# Recognition of a Roseburia phosphopantetheine-protein transferase by a minibinder

The target, a phosphopantetheine-protein transferase from unclassified Roseburia (possibly one domain of it): MVKLYYAKITNLYDEKCFEEKIKQVKEKRQVRIFEYCQKKDRCRSLAASLLLKMALEREGICYDEVCFAQKTGGKPYLLLQSGLFFSLAHAQEMAVCVIADQEVGVDVERKDRLTGKKEEQKLKIAKKMLTPEEWKLWKKEEYRTETLISIWTKKESYVKMTGRGLTEKLMTIDTLSNAFYQQMLLDDMYILSVCTALVDEGGVRIENMSNYL

The starting binder, 63 residues long: MMLSDMPIDELKRLLPKLRRELKEARKRSPEDPANRALIERLENAIDAIEVHLEIHDDNAPPF

The two are predicted to dock like this:
Amino acid sequence: MVKLYYAKITNLYDEKCFEEKIKQVKEKRQVRIFEYCQKKDRCRSLAASLLLKMALEREGICYDEVCFAQKTGGKPYLLLQSGLFFSLAHAQEMAVCVIADQEVGVDVERKDRLTGKKEEQKLKIAKKMLTPEEWKLWKKEEYRTETLISIWTKKESYVKMTGRGLTEKLMTIDTLSNAFYQQMLLDDMYILSVCTALVDEGGVRIENMSNYL
Amino acid sequence: MMLSDMPIDELKRLLPKLRRELKEARKRSPEDPANRALIERLENAIDAIEVHLEIHDDNAPPF
């Protein structure tokens, strides 16, 4: 079982809306959000936190009773609901939250990132990021920029699923074989990857929660 | 800390600190397994941050 919640964050750009919504998340989370220097980063982080709150409430969990802990690599997890897992991501004007019955990671990115980058810059990324098998895929797809973004979101979703942080060399994380991925396009622009260690044959159930922000 | 949770301006400030730490670690004994592990972790983190910045930095300075 994998449930994906996503939302546009633009309503939170309104200061009155932000001030009303920030009160709905845990105080420790509020402190973390205000540590961001940029308003848009605060809005993205708040949106992700609100999605998590609503996702947990959909599971019948009382948010006020939730306790978060962190793994060694910094991944937050639910201390008191050991069979329930989550992962958060945001990019540009979108926030996402995934809930699963197994360890899960999610990442999201606009498909048009790297548009306009020189080929030298794309090659620099590829040299640091791609495994030999991913190089073969990129070549097969005619060195399309979108393929690099697709692979990147898979690698990030994997790192989030494992919770180990920045400990693995990117070019050794072979997204073609190392885990199970479900990838999709949201709003015709956002490439999203969900990573699990075990196959999820039920597919991803998706809800747009933009109206609740 | 996951990379997708860190704003671009924080990563830009972190990167030179990690590069300096790597430079200092490379000056220490190559025989020390803990130092070799540190070098590897720093190299991996720097590469990941550089890829992340190349994908997400559209040449706008931090606000």

The binder's second helix lay across target residues I125, K128 and W152, reaching from the loop around L166 to E109, R113 and K117. Its N-terminal loop ran near target Y36 and K75. All structures and outcomes here were computed by structure prediction, and no binding was measured.

## 1. E10L and E54I

With E10L in the first helix and E54I in the second, predicted affinity was essentially unchanged, and the starting design remained the parent sequence. Binder position 10 lost its faint contact with target Y36. I54 kept the backbone hydrogen bond to target K117 and the contact with I125, adding Q121 and K124, but the broader contact brought the pair no net benefit.

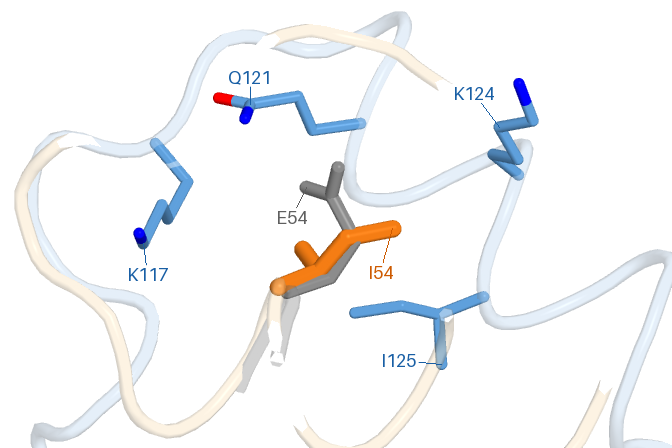
E54I beside target K117, Q121, K124 and I125, with the old side chain gray, the new one orange and target residues blue. The close-ups each come from a single predicted structure, whose polar contacts are dashed; the text follows the consensus of the predictions, so the two can differ.

## 2. D9E, D47V and E54H

Combining D9E in the first helix with D47V and E54H in the second increased predicted affinity, and this candidate became the parent sequence. Binder position 9 no longer crowded the like charge of target D41. V47 replaced a salt bridge to target K128 with nonpolar contact, while H54 kept its predecessor's partners. Binder A45 and I49 also gained contacts with target L166. Reduced repulsion and better packing were both plausible causes, but no mutation was isolated.

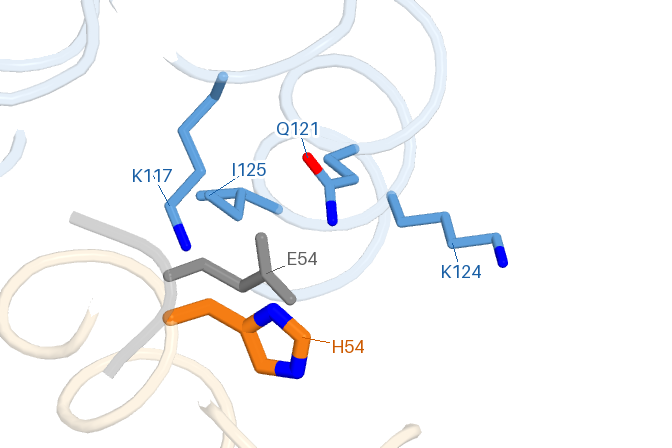
E54H with target K117, Q121, K124 and I125.

## 3. D57F

D57F, in the C-terminal loop, was predicted to bind far worse and was discarded. The aspartate had only grazed target R113 and K117, and phenylalanine found no steady partner. The pose shifted: binder H56 lost its backbone hydrogen bond to target R113, and binder F63 left target K124 and I125. A small acid probably suited these basic surroundings better than an aromatic ring.

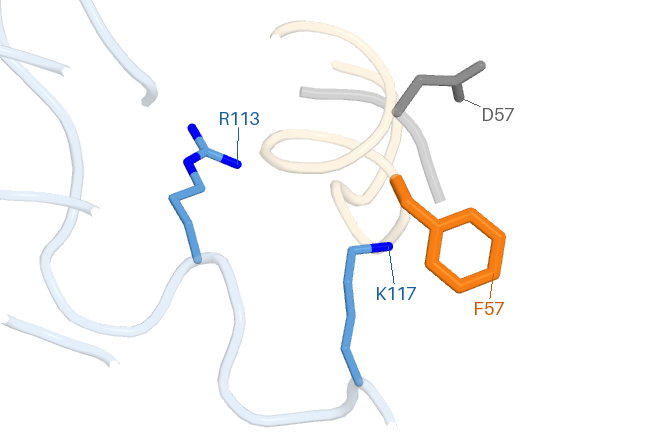
D57F with target R113 and K117.

## 4. P7H and D58R

The candidate carrying P7H and D58R, one in each terminal loop, ranked lower and was dropped. Binder H7 rested against target Y36 as proline had, and position 58 stayed at the fringe of target K117. The contacts did not explain the decline, although an arginine near that lysine may have been electrostatically unfavorable.

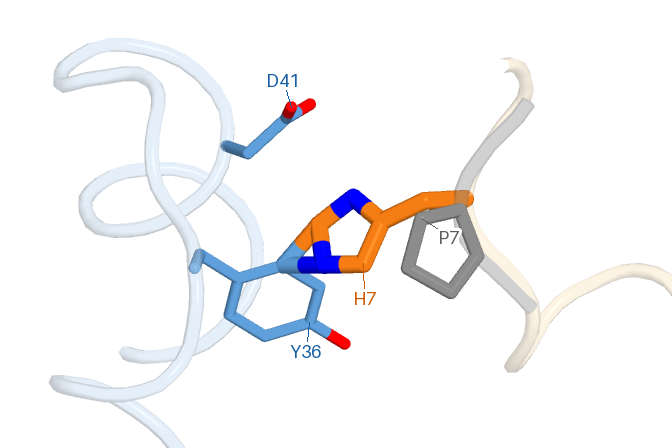
P7H with target Y36 and D41.

## 5. M1Q and P7S

Two N-terminal loop mutations, M1Q and P7S, strengthened the modelled interaction and were carried forward. Binder Q1 remained peripheral, and S7 still lay against target Y36. The gains appeared at binder D5, which formed a salt bridge with target R29 and hydrogen bonds with R32 and Y36. Removing proline may have freed the loop to settle, though the two mutations were not separated.

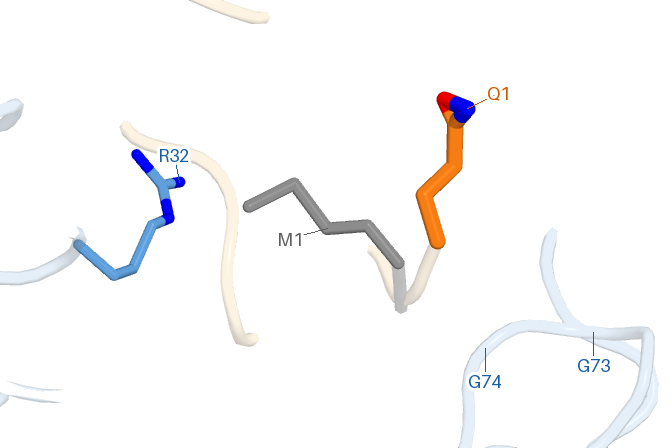
M1Q with target R32, G73 and G74.

## 6. M6E, A48L and F63E

Predicted affinity fell sharply with M6E in the N-terminal loop, A48L in the second helix and F63E at the C-terminus, so the parent sequence stood. Binder position 6 stayed marginal, and L48 reached target W152, L166 and L170. However, E63 held only target K124, losing phenylalanine's contacts with I125 and K128, and binder M2 left target K75 and K160. These losses may have outweighed the added packing.

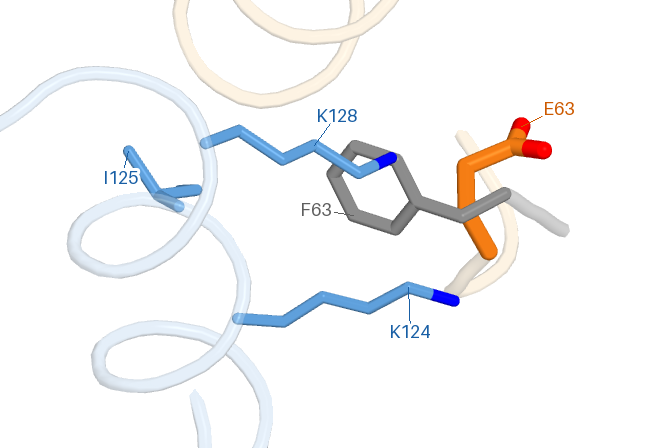
F63E with target K124, I125 and K128.

## 7. E10Q, I55M and H56Y

E10Q in the first helix, with I55M and H56Y ending the second, gave lower predicted affinity and was rejected. Neutral Q10 gave up the parent's salt bridge to target R32, and binder D5 lost its bridges to R29 and R32. M55 lacked the contact with target I125. Y56 hydrogen-bonded to target E109 and W152 but lost the backbone bond to R113. Either region could have been responsible.

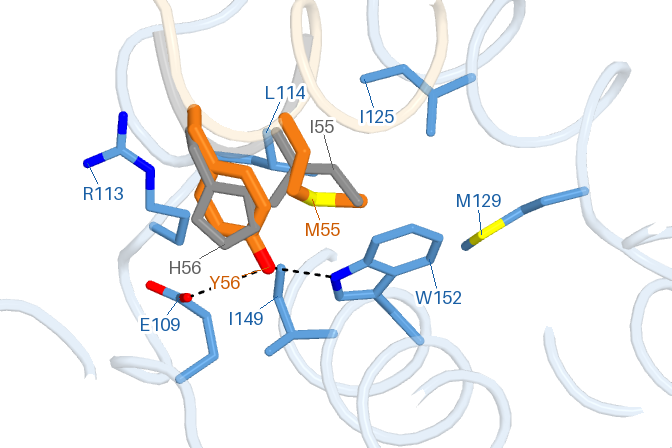
I55M and H56Y with target E109, R113, L114, I125, M129, I149 and W152.

## 8. H52Y and H54E

The second-helix pair H52Y and H54E ranked level with the parent sequence and was not adopted. Binder Y52 met target W152 as histidine had, and E54 preserved the contacts with target K117 and I125, although some packing slipped elsewhere. Position 54 appeared tolerant, perhaps because its hydrogen bond involved backbone.

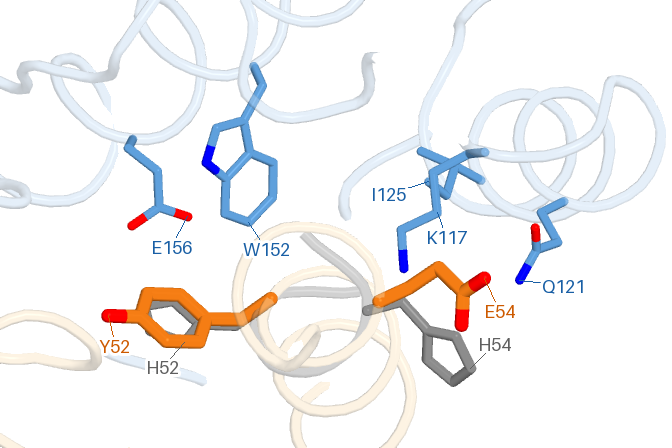
H54E and H52Y with target K117, Q121, I125, W152 and E156.

## 9. Q1H and D5E

Introducing Q1H and D5E into the N-terminal loop left the modelled interaction about as strong, and the parent sequence was retained. Binder E5 kept the backbone hydrogen bonds with target R32 and Y36 but lost the salt bridges to R29 and R32, while H1 came to lie against R32. Either the bridges contributed little or histidine compensated.

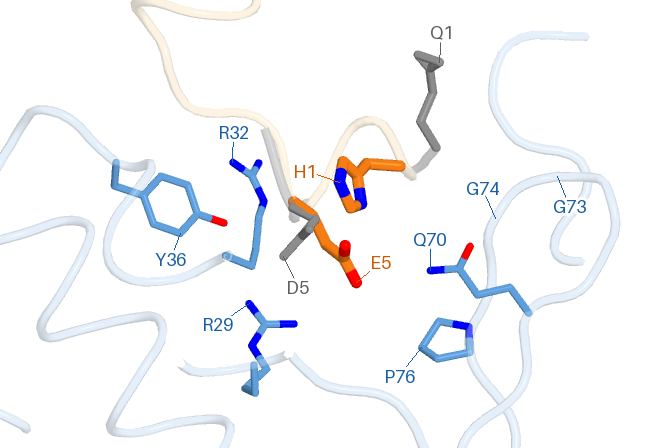
D5E and Q1H with target R29, R32, Y36, Q70, G73, G74 and P76.

## 10. I55V

I55V, near the end of the second helix, made no appreciable difference to predicted affinity and was not kept. The shorter side chain no longer reached target L114 or I125, but contact with W152 and the backbone hydrogen bond to R113 survived. Those remaining interactions were apparently sufficient.

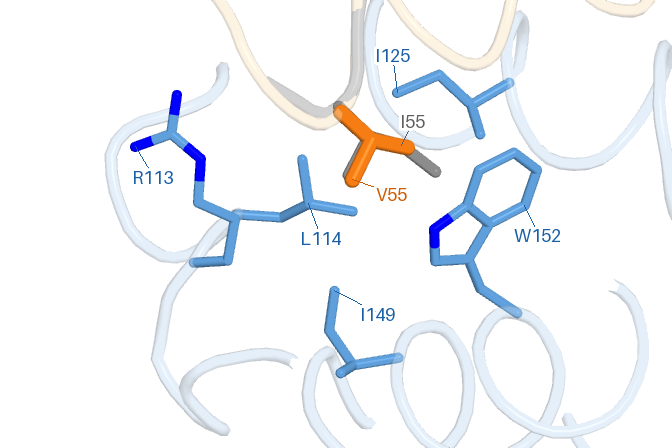
I55V with target R113, L114, I125, I149 and W152.

## 11. D5T, S7R and F63H

A candidate with D5T, S7R and F63H, all in the terminal loops, ranked far lower and was set aside. Binder T5 lost aspartate's salt bridges and hydrogen bonds, and binder E10 parted from target R32, although R7 gained a hydrogen bond to the target E35 backbone. H63 touched only target K124. Both ends had loosened, so the cause could not be assigned to either.

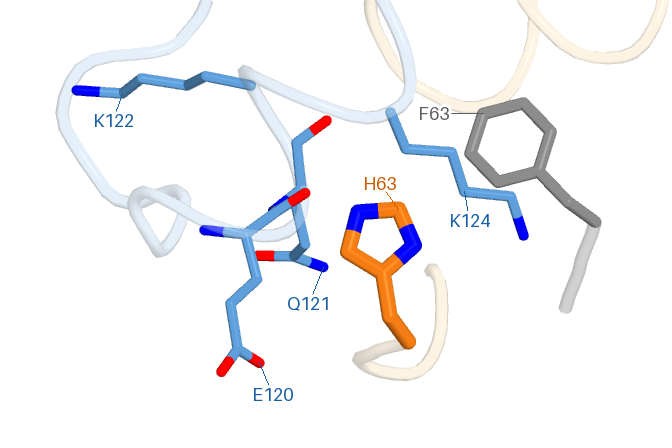
F63H with target E120, Q121, K122 and K124, the old binder laid onto the new pose.

## 12. A48Q

With A48Q in the second helix, predicted affinity was higher, and the candidate became the parent sequence. Alanine had scarcely reached target L170. Glutamine lay against L166 and L170 and hydrogen-bonded to the backbone of target G165 and E168. Its methylene groups probably suited the leucines, while its amide satisfied polar backbone groups, which leucine at this position could not have done.

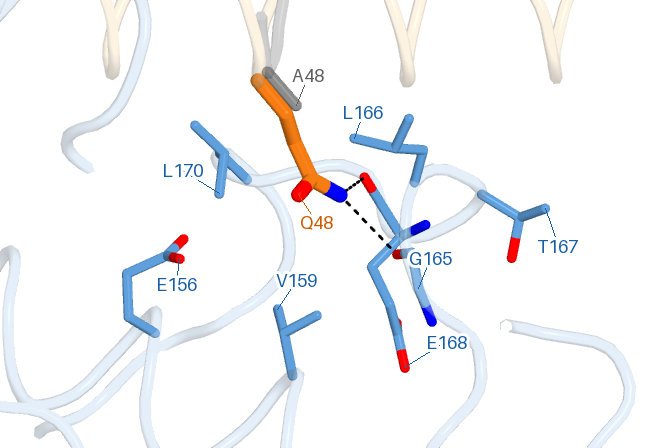
A48Q with target E156, V159, G165, L166, T167, E168 and L170.

## 13. A45I

A45I, one helical turn earlier, weakened the modelled interaction and was discarded. Isoleucine still touched target L166, but the backbone-to-backbone hydrogen bond with that residue disappeared, as did its contact with binder I49. The branched side chain probably held the helix away from the target loop.

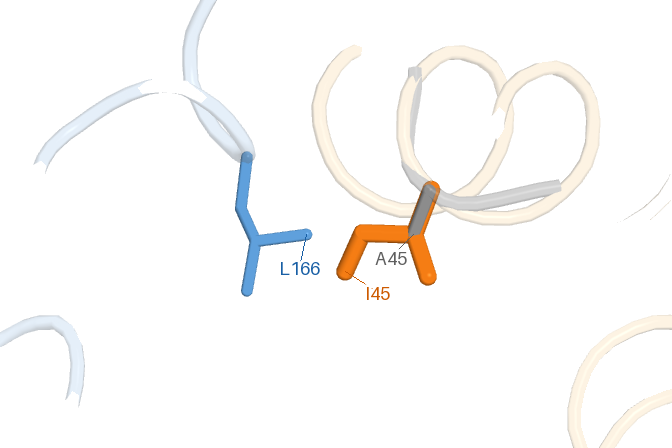
A45I with target L166.

## 14. Q48A and H54E

Predicted affinity decreased with the second-helix reversions Q48A and H54E, and neither was kept. Binder A48 lost the hydrogen bonds to target G165 and E168 and most of the leucine contact. E54 retained its partners, but binder F63 left its target patch. Since H54E had been tolerated in candidate 8 and A48Q had helped alone, losing glutamine was the likelier cause.

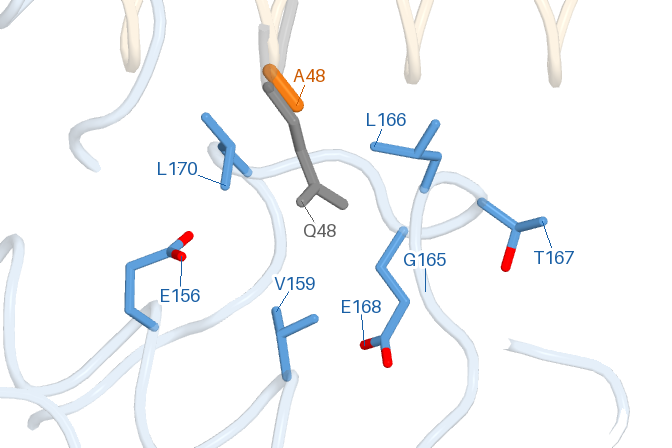
Q48A with target E156, V159, G165, L166, T167, E168 and L170.

## 15. N44S and F63Y

N44S in the second helix, paired with terminal F63Y, was predicted to bind worse and was not carried forward. Binder S44 hydrogen-bonded to the backbone of target L166, T167 and E168 but lacked asparagine's packing against E168 and K169. Y63 merely brushed target K124. The extra hydrogen bonds apparently did not repay the lost packing.

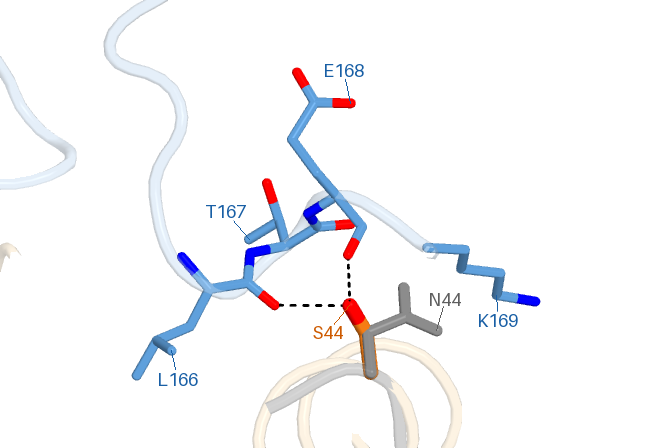
N44S with target L166, T167, E168 and K169.

## 16. I49L and F63I

Second-helix I49L with terminal F63I ranked lower, leaving the parent sequence in place. Binder L49 preserved the contact with target L166, whereas I63 only skimmed target Q121 and K124. Binder H54 and D57 also lost their backbone hydrogen bonds to target K117. Removing phenylalanine was the more suspect mutation, although it was never tested alone.

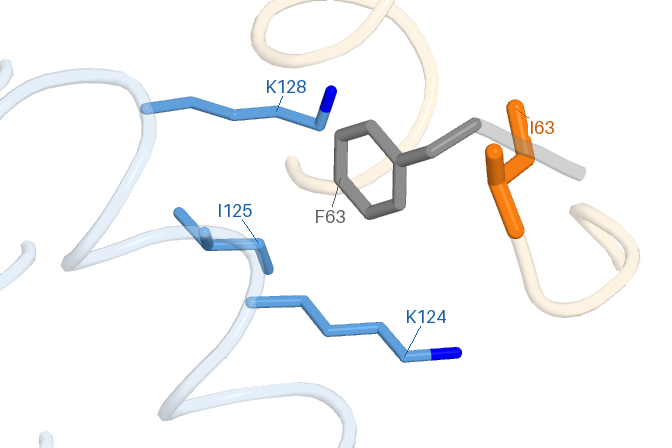
F63I with target K124, I125 and K128.

## What the target favors

The best design was candidate 12, which carried M1Q, P7S, D9E, D47V, A48Q and E54H. It ranked far higher than the start and had a confidently predicted interface.

Its sequence: QMLSDMSIEELKRLLPKLRRELKEARKRSPEDPANRALIERLENAIVQIEVHLHIHDDNAPPF

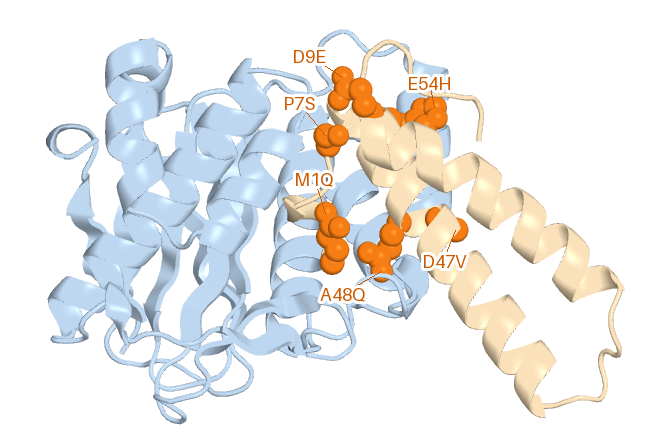
The final complex, with the target pale blue, the binder pale orange and side chains differing from the start as orange spheres.

The predictions favored a second helix fitted closely to the target's G165–L170 loop, with a small alanine at binder position 45 and glutamine at 48 to combine packing with hydrogen bonds. Binder N44 and I49 completed that patch. Nonpolar V47, V51 and I55 covered target K128 and W152, while binder E50 paired with K128 and H56 with target E109. Position 54 appeared permissive, and 55 accepted valine.

At the ends, the predictions favored phenylalanine at 63 against target K124, I125 and K128; every replacement accompanied a decline, though always alongside other mutations. Acidic binder residues 5 and 10 complemented the region around target R32, but the salt bridges from position 5 did not appear essential. The clearest things to avoid were branched bulk at 45 and an aromatic ring in place of D57.